Single and Combined Swaps in a Nanobody Against a tRNA Intron Endonuclease Domain Protein

The target is the tRNA intron endonuclease catalytic domain-containing protein from Sulfolobaceae.

Target sequence: MAENNDIDKFIVINDLKQRGKKGRISGKYIYLESGNRKYIIKTINENNKVNIREIEDFVSFSSKIDKESVIAIVDKYGDVSYYFLSEIKLNKKGE

Starting nanobody: QVQLQESGGGLVQAGGSLRVSCAASGRTSDIAITAWFRQAPGKEREFLAAMARDGDTNYGDSVRGRFTISRDYAKNSVDLQLDGLRPEDTAVYYCAALLNRRGRYPGDDMFYWGQGTQVTVSS

Predicted complex (target, then binder):
């Protein structure tokens, strides 16, 4: 499958704008500043196979910068869902 | 419902230029993004350029600097200017529209597609 990451990131940028947020594409990721918080966003298209190495690369990179890590999933209808990785870590105790 | 019709394809010599147009009809106020793709025989469909409702644009790496997307408000069209054409640019060029949530119906795919216009670049 041809790499279509540019259109997916553009879809996410446009979705953020509709929500009153101004994101910036830089390389593989989208950067967003909102409410004195800084976010780094990895875009995933629902219809693409996700290479686990890509997720590991994102987590490794984002852990080295002072930004909140977010995954944006573009579904087959063009809707975007956002998943904040810090919220996912709330259940790590006693595991 | 939104309908898209491409036009402006044809045969051109290498180094030449063409302008392809995407005319939209129906509920065009529901279009959030208009995009251009192309597909050559035996190849996957390739993203070229996109324009959002507010005029913001994005280009694929392979065509950055050679192709220009623009809006013609009088014709309600989104055009792609193809400059510096090469034989490798030979393909069917497709217009696509991503609708906002109020314009979508159950069962819709991400993009509404036009039927395509053939661009052929000779040596």
């Amino acid at each position: 499958m041809a790499e279509n990451n540019d259109i997916d990131k553009f879809i996410v940028i446009n979705d953020l704008k509709q929500r009153g947020k101004k994101g910036r594409i830089s390389g593989k990721y989208i950067y967003l500043e909102s409410g004195n918080r800084k976010y780094i966003i990895k875009t995933i298209n629902e219809n693409n196979k996700v290479n686990i190495r890509e997720i590991e690369d994102f987590v490794s990179f984002s852990s080295k910068i002072d930004k909140e890590s977010v995954i944006a999933i573009v579904d087959k209808y063009g809707d975007v869902s956002y998943y904040f990785l810090s919220e996912i870590k709330l259940n790590k105790k006693g595991e | 419902q939104v309908q898209l019709q491409e036009s402006g394809g044809g045969l051109v010599q290498a180094g030449g230029s063409l302008r392809v147009s995407c005319a939209a009809s129906g509920r065009t106020s529901d279009i959030a993004i208009t995009a251009w793709f192309r597909q050559a025989p035996g190849k996957e469909r390739e993203f070229l350029a996109a324009m959002a409702r507010d005029g913001d644009t994005n280009y694929g790496d392979s065509v950055r600097g050679r192709f220009t997307i623009s809006r013609d408000y009088a014709k309600n069209s989104v055009d792609l200017q193809l400059d510096g054409l090469r034989p490798e640019d030979t393909a069917v060029y497709y217009c696509a529209a991503l609708l906002n949530r109020r314009g979508r119906y159950p069962g819709d795919d991400m993009f509404y597609w036009g039927q395509g216009t053939q661009v052929t670049v000779s040596s």

Every verdict on binding here comes from a score computed on a predicted interface; the structures are computed too, and nothing has been measured. Residues are numbered sequentially along each chain as shown.

1. We begin in the binder's third binding loop, CDR3, with one swap: Met110 to Phe. If I introduce it into the starting design, does binding go down? Result: Yes, predicted binding drops, and the starting design stays as the running best. Met110 lies against target Tyr77 and Gly78, and its backbone shares a hydrogen bond with the backbone of target Lys76. With Phe there, the model no longer offers a placement we can trust, so the new contacts can't be read. One inference is that the bulkier, stiffer ring is poorly accommodated in this setting.

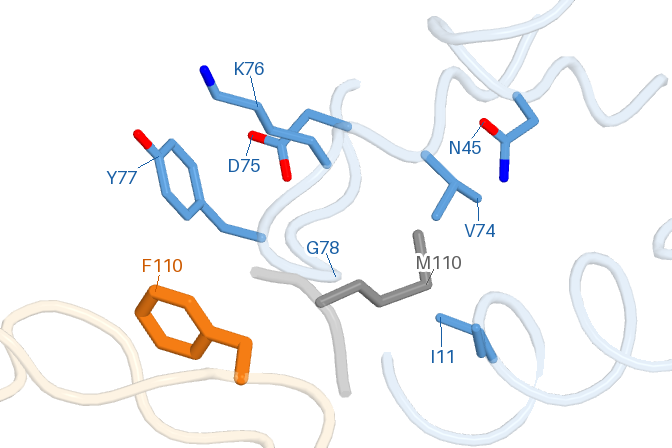
Binder Met110 to Phe, old side chain gray and new one orange, with target residues including Ile11, Lys76, Tyr77 and Gly78 in blue. Here and below, any dashes link polar atoms that lie close in one sampled model; a bond that most other predictions lack is treated as absent in the text.

2. Now take three swaps together: Ala32 to Trp in CDR1, Asn58 to Tyr in CDR2, and Met110 to Phe in CDR3. Would swapping the running best for this triple variant improve our hit against the target? Result: Yes, a predicted improvement, and all three swaps are carried forward. Ala32 makes only slight contact with target Asn14 and Gln18; Trp32 lies against Ile11, Asn14, Asp15 and Gln18. Asn58 hydrogen-bonds to the backbone of target Asp6 and touches Phe10; Tyr58 still hydrogen-bonds to Asp6 and now covers Asp6, Phe10 and Ile25. Phe110 reaches target Ile11 as well as Tyr77 and Gly78, though the backbone bond to Lys76 is gone. Elsewhere, binder Asp61 no longer sits near the like-charged Asp6, and binder Phe111 loses its contact with Ile7. The likely theme is more aromatic surface on the target, but the trial can't divide the credit among the three swaps.

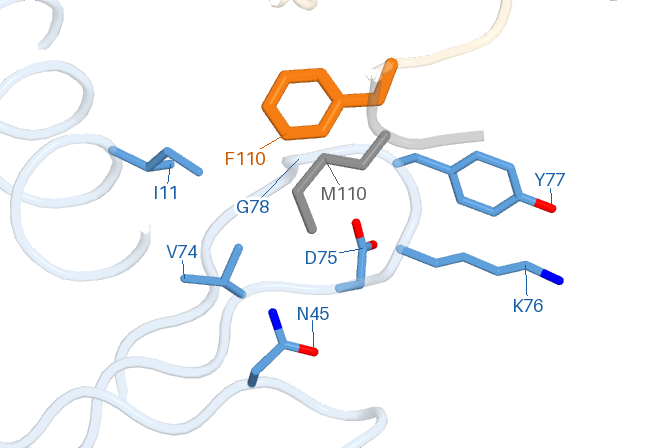
Binder Met110 to Phe, shown from the triple variant, near target Ile11, Lys76, Tyr77 and Gly78.

3. Next, Asp56 to Ser, in CDR2. Would you be able to tell me whether this swap damages the interface between this binder and the target? Result: Yes, predicted binding likely suffers, and Asp56 stays. In the running best, Asp56 forms a salt bridge with target Lys17. Ser56 still manages a hydrogen bond to that lysine, but it carries no charge. The inference is that a neutral partner is a weaker match for a positively charged lysine.

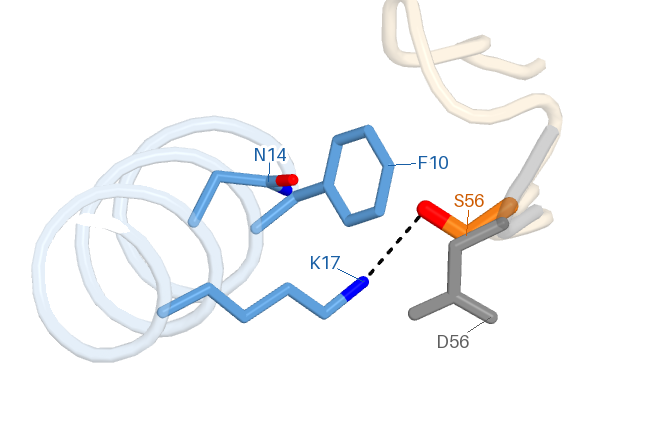
Binder Asp56 to Ser, with target Phe10, Asn14 and Lys17.

4. Here is another set of three: Ile33 to Glu in CDR1, Thr57 to Val in CDR2, and Arg104 to Phe in CDR3. Is the triple variant a stronger binder than the running best? Result: No, it is predicted to be far weaker, and none of the three is kept. Ile33 nestles against target Phe10, Ile11 and Asn14. Thr57 makes only a slight contact with Phe10. Arg104 hydrogen-bonds to the backbone of target Tyr77 and pairs its charge with Asp79. The variant has no dependable modelled placement, so we can't list what replaces these contacts. A charged Glu against a largely greasy patch and the loss of Arg104's positive charge are both plausible causes, but the trial doesn't separate them.

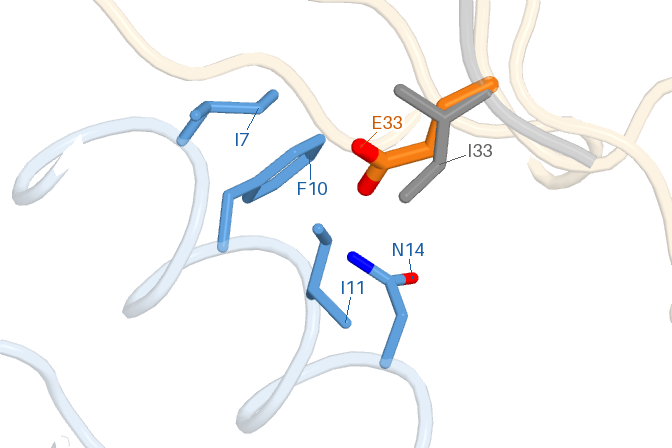
Binder Ile33 to Glu, with the variant laid onto the earlier design's pose, near target Ile7, Phe10, Ile11 and Asn14.

5. Consider Gly103 to Ser, in CDR3. If I introduce this swap, does binding go down? Result: No, predicted binding holds steady; the running best is unchanged, and Gly103 stays. Neither Gly103 nor Ser103 has a lasting contact with the target. A small side chain that meets nothing on the other protein would be expected to matter little, and that fits the result.

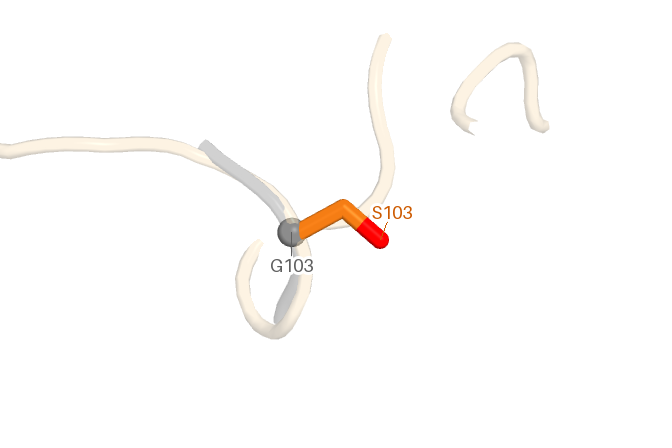
Binder Gly103 to Ser, with no target residue close enough to be drawn.

6. Back to position 110 in CDR3, which holds Phe in the running best. The swap is Phe110 to Pro. Would swapping the running best for this variant improve our hit against the target? Result: No, a large predicted setback, and Phe110 stays. Phe110 lies against target Ile11, Tyr77 and Gly78. With Pro, the model can't settle on a reliable placement, so the replacement contacts are unknown. Proline is smaller and has no aromatic ring, so a reasonable inference is that it can't supply the same surface.

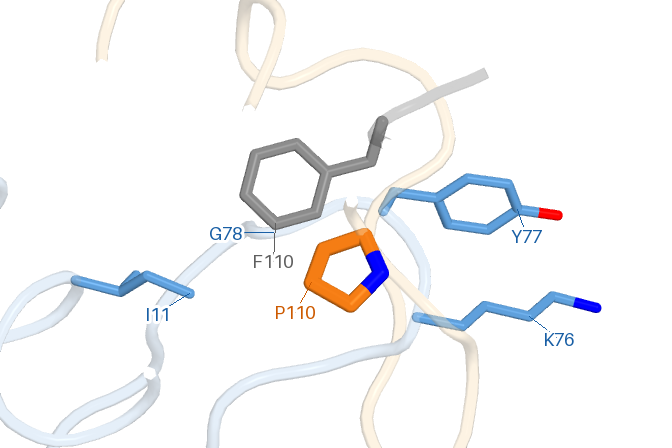
Binder Phe110 to Pro, with the variant laid onto the earlier design's pose, near target Ile11, Lys76, Tyr77 and Gly78.

7. Move to CDR2 and the swap Tyr58 to Leu. Would you be able to tell me whether it damages the interface between this binder and the target? Result: Yes, predicted binding likely suffers, and by a wide margin; Tyr58 stays. Tyr58 does two jobs: it hydrogen-bonds to target Asp6, and it covers Asp6, Phe10 and Ile25. The Leu variant has no modelled placement firm enough to interpret. Leucine is greasy, but its side chain can't hydrogen-bond, so the likely loss is the polar half of the tyrosine's work, along with its ring.

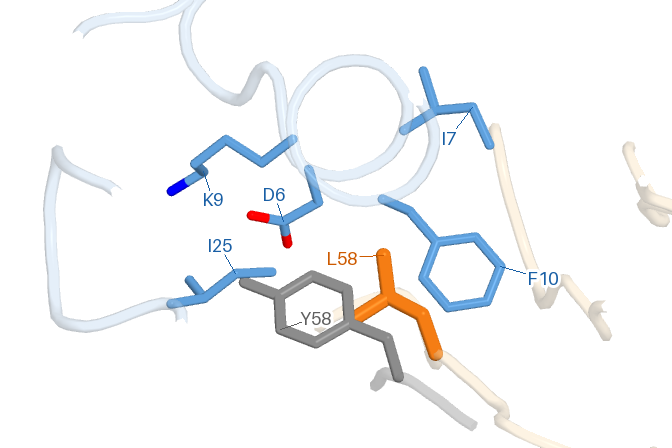
Binder Tyr58 to Leu, with target residues including Asp6, Phe10 and Ile25.

8. Position 110 again, this time with Phe110 to Leu. Is this variant a stronger binder than the running best? Result: No, it is predicted to be far weaker, and Phe110 remains. The contacts at stake are again those with target Ile11, Tyr77 and Gly78, and again the variant lacks a placement worth trusting. Leucine keeps the greasy character but not the flat aromatic ring. The inference is that, in this background, hydrophobicity alone doesn't replace phenylalanine.

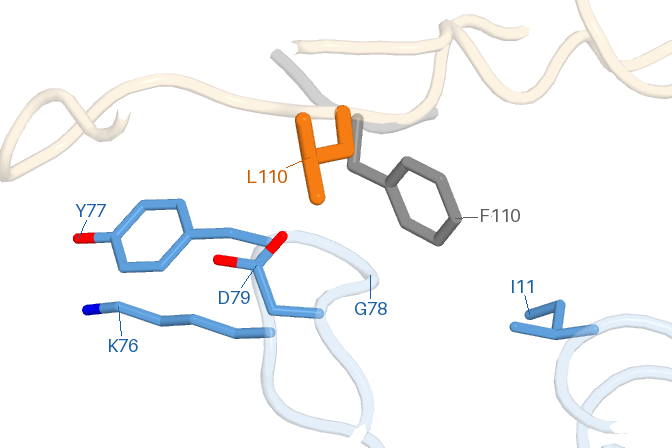
Binder Phe110 to Leu, with the variant laid onto the earlier design's pose, near target Ile11, Tyr77 and Gly78.

9. In CDR2, try Asp54 to Gln. If I introduce this swap, does binding go down? Result: Yes, predicted binding drops, and Asp54 is retained. Asp54 forms a salt bridge with target Lys17, whereas Gln54 makes only a glancing contact with it. Glutamine is polar but neutral, so the probable cost is the lost attraction between opposite charges.

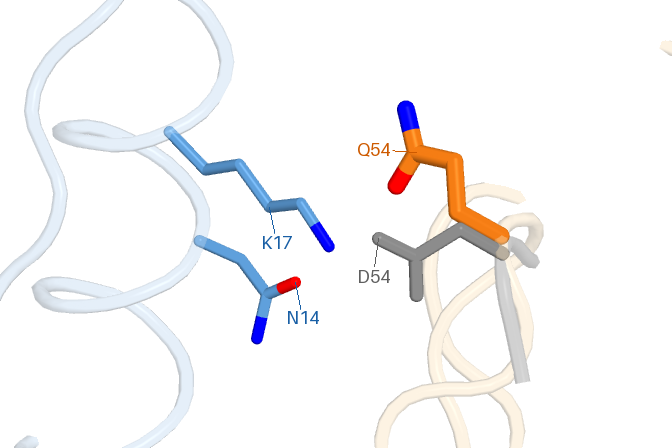
Binder Asp54 to Gln, with target Asn14 and Lys17.

10. Now Leu99 to Met, in CDR3. Would swapping the running best for this variant improve our hit against the target? Result: Yes, a predicted improvement, and Met99 is carried forward. Yet neither Leu99 nor Met99 keeps a steady contact with the target. The contacts don't explain the gain, so we should leave it unexplained.

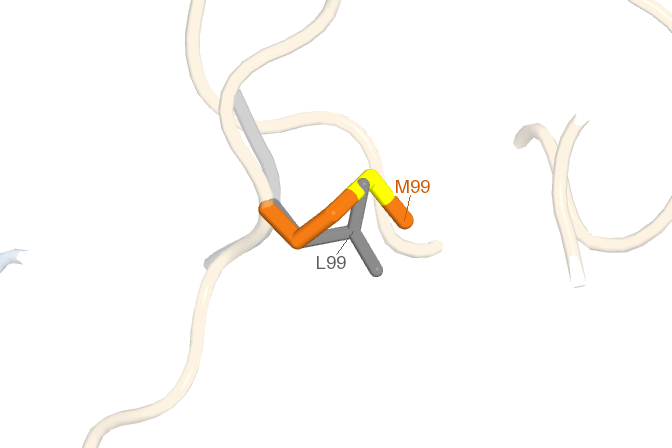
Binder Leu99 to Met, with no target residue close enough to be drawn.

11. Still in CDR3, the swap is Phe111 to Tyr. Would you be able to tell me whether it damages the interface between this binder and the target? Result: No, it likely benefits predicted binding, and Tyr111 joins the running best. Phe111 has no steady contact with the target at this stage; Tyr111 grazes target Ile7 and Ile11. The swap keeps the aromatic ring and adds a polar group. The new touch is so light that it offers only a partial explanation.

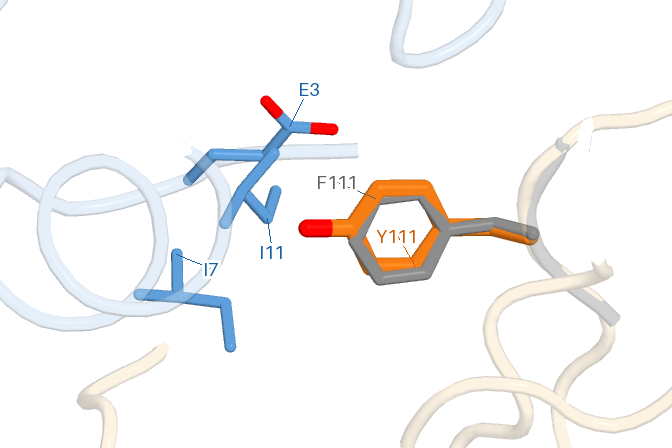
Binder Phe111 to Tyr, with target Glu3, Ile7 and Ile11.

12. Three swaps at once: Ala35 to Val in CDR1, with Ala50 to Phe and Asp54 to Pro in CDR2. Is the triple variant a stronger binder than the running best? Result: No, it is predicted to be far weaker, and all three are dropped. Ala35 only brushes target Ile7, Ala50 lies against Phe10, and Asp54 holds its salt bridge with Lys17. The variant has no believable modelled placement. Proline can't carry the charge of Asp54, and the larger side chains at 35 and 50 may crowd the interface, but the blame can't be apportioned.

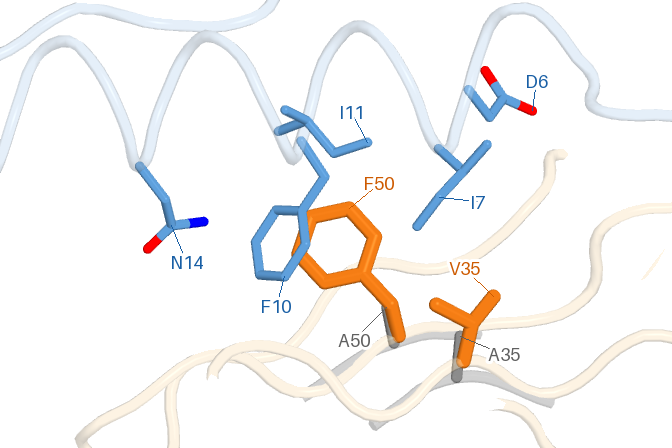
Binder Ala50 to Phe and Ala35 to Val, with the variant laid onto the earlier design's pose, near target Ile7, Phe10 and Ile11.

13. Another trio: Ala52 to Ser in CDR2, with Tyr105 to Asn and Pro106 to Tyr in CDR3. If I introduce these swaps, does binding go down? Result: No, predicted binding holds steady, and the running best stays as it was. Ser52 touches target Phe10 just as Ala52 does. Positions 105 and 106 have no lasting target contact before or after. Binder Arg102 gains a contact with target Gln18, but no overall benefit appears. Serine is nearly as small as alanine, which probably explains why the Phe10 contact survives.

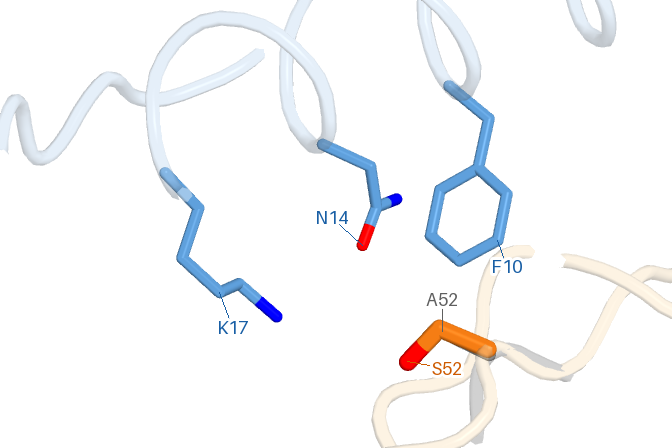
Binder Ala52 to Ser, with target Phe10, Asn14 and Lys17.

14. Take one of those swaps alone: Tyr105 to Asn, in CDR3. Would swapping the running best for this variant improve our hit against the target? Result: No, it's a lateral change by prediction, and Tyr105 stays. Neither side chain has a steady contact with the target, so a neutral outcome is unsurprising. Being aromatic isn't enough; a ring has to meet the target to help there directly.

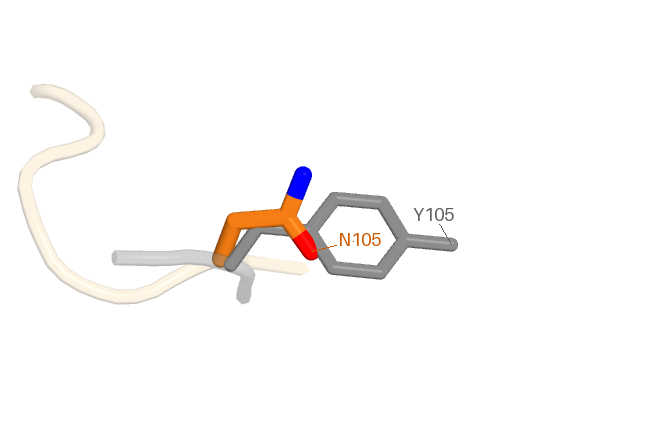
Binder Tyr105 to Asn, with no target residue close enough to be drawn.

15. Now Arg104 to Leu, in CDR3. Would you be able to tell me whether this swap damages the interface between this binder and the target? Result: Yes, predicted binding likely suffers, and Arg104 stays. Arg104 forms a salt bridge with target Asp79, while Leu104 has no steady target contact at all. Leucine is uncharged, so the likely cause is the loss of that charge pairing.

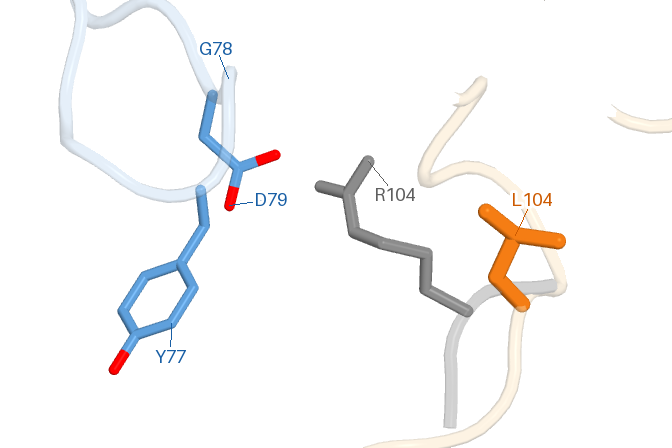
Binder Arg104 to Leu, with target Tyr77, Gly78 and Asp79.

16. Finally, three together: Ala52 to Ser and Asp56 to Ser in CDR2, with Tyr105 to Asn in CDR3. Is this variant a stronger binder than the running best? Result: No, it is predicted to be equivalent, and the running best stands. Ser52 keeps the contact with target Phe10, position 105 stays out of contact, and Ser56 trades the salt bridge with Lys17 for a hydrogen bond. The same swap at 56 was predicted to cost binding when made alone in an earlier background. Here no cost shows, and the contacts don't say why.

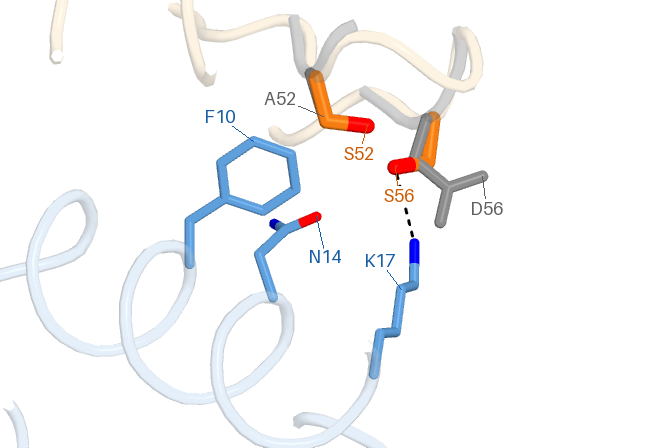
Binder Asp56 to Ser and Ala52 to Ser, with target Phe10, Asn14 and Lys17.

The overall best is the design reached with Phe111 to Tyr. It carries Trp32, Tyr58, Met99, Phe110 and Tyr111, and is predicted to be far better than the starting design.

Final design: QVQLQESGGGLVQAGGSLRVSCAASGRTSDIWITAWFRQAPGKEREFLAAMARDGDTYYGDSVRGRFTISRDYAKNSVDLQLDGLRPEDTAVYYCAALMNRRGRYPGDDFYYWGQGTQVTVSS

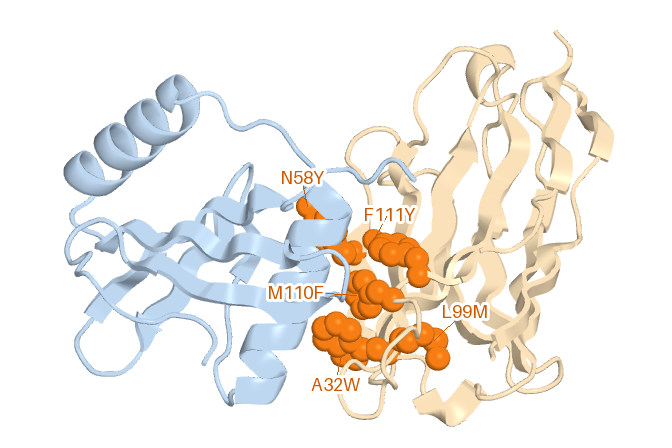
The whole final complex, target pale blue and binder pale orange, with the side chains that differ from the start as orange spheres.

What does this target want from a binder? The predictions favor a broad, partly aromatic surface over target Phe10 and Ile11, framed by charges that answer the target's own.

At position 58, tyrosine is favored: it joins a hydrogen bond to Asp6 with cover over Phe10 and Ile25, and leucine fares far worse. At 110, phenylalanine is favored over leucine and proline once Trp32 and Tyr58 are present, but it was predicted to hurt when introduced alone at the start. Trp32 belongs to that successful combination, though its own share is unknown. Near Phe10, Ile33 offers a greasy contact, while positions 50 and 52 hold small residues; serine is tolerated at 52.

For target Lys17, keep a negative charge at 54. Aspartate at 56 also makes sense, though the evidence is mixed. For target Asp79, keep the positive charge of Arg104; Arg101 pairs with the same residue but was never varied.

Avoid giving up the charges at 54 and 104, and be wary of a charged residue at 33 or a bulky one at 50, both seen only in losing combinations. Positions 103 and 105 look tolerant. Met99 and Tyr111 are favored, but their contacts explain little, so treat them as observations rather than rules.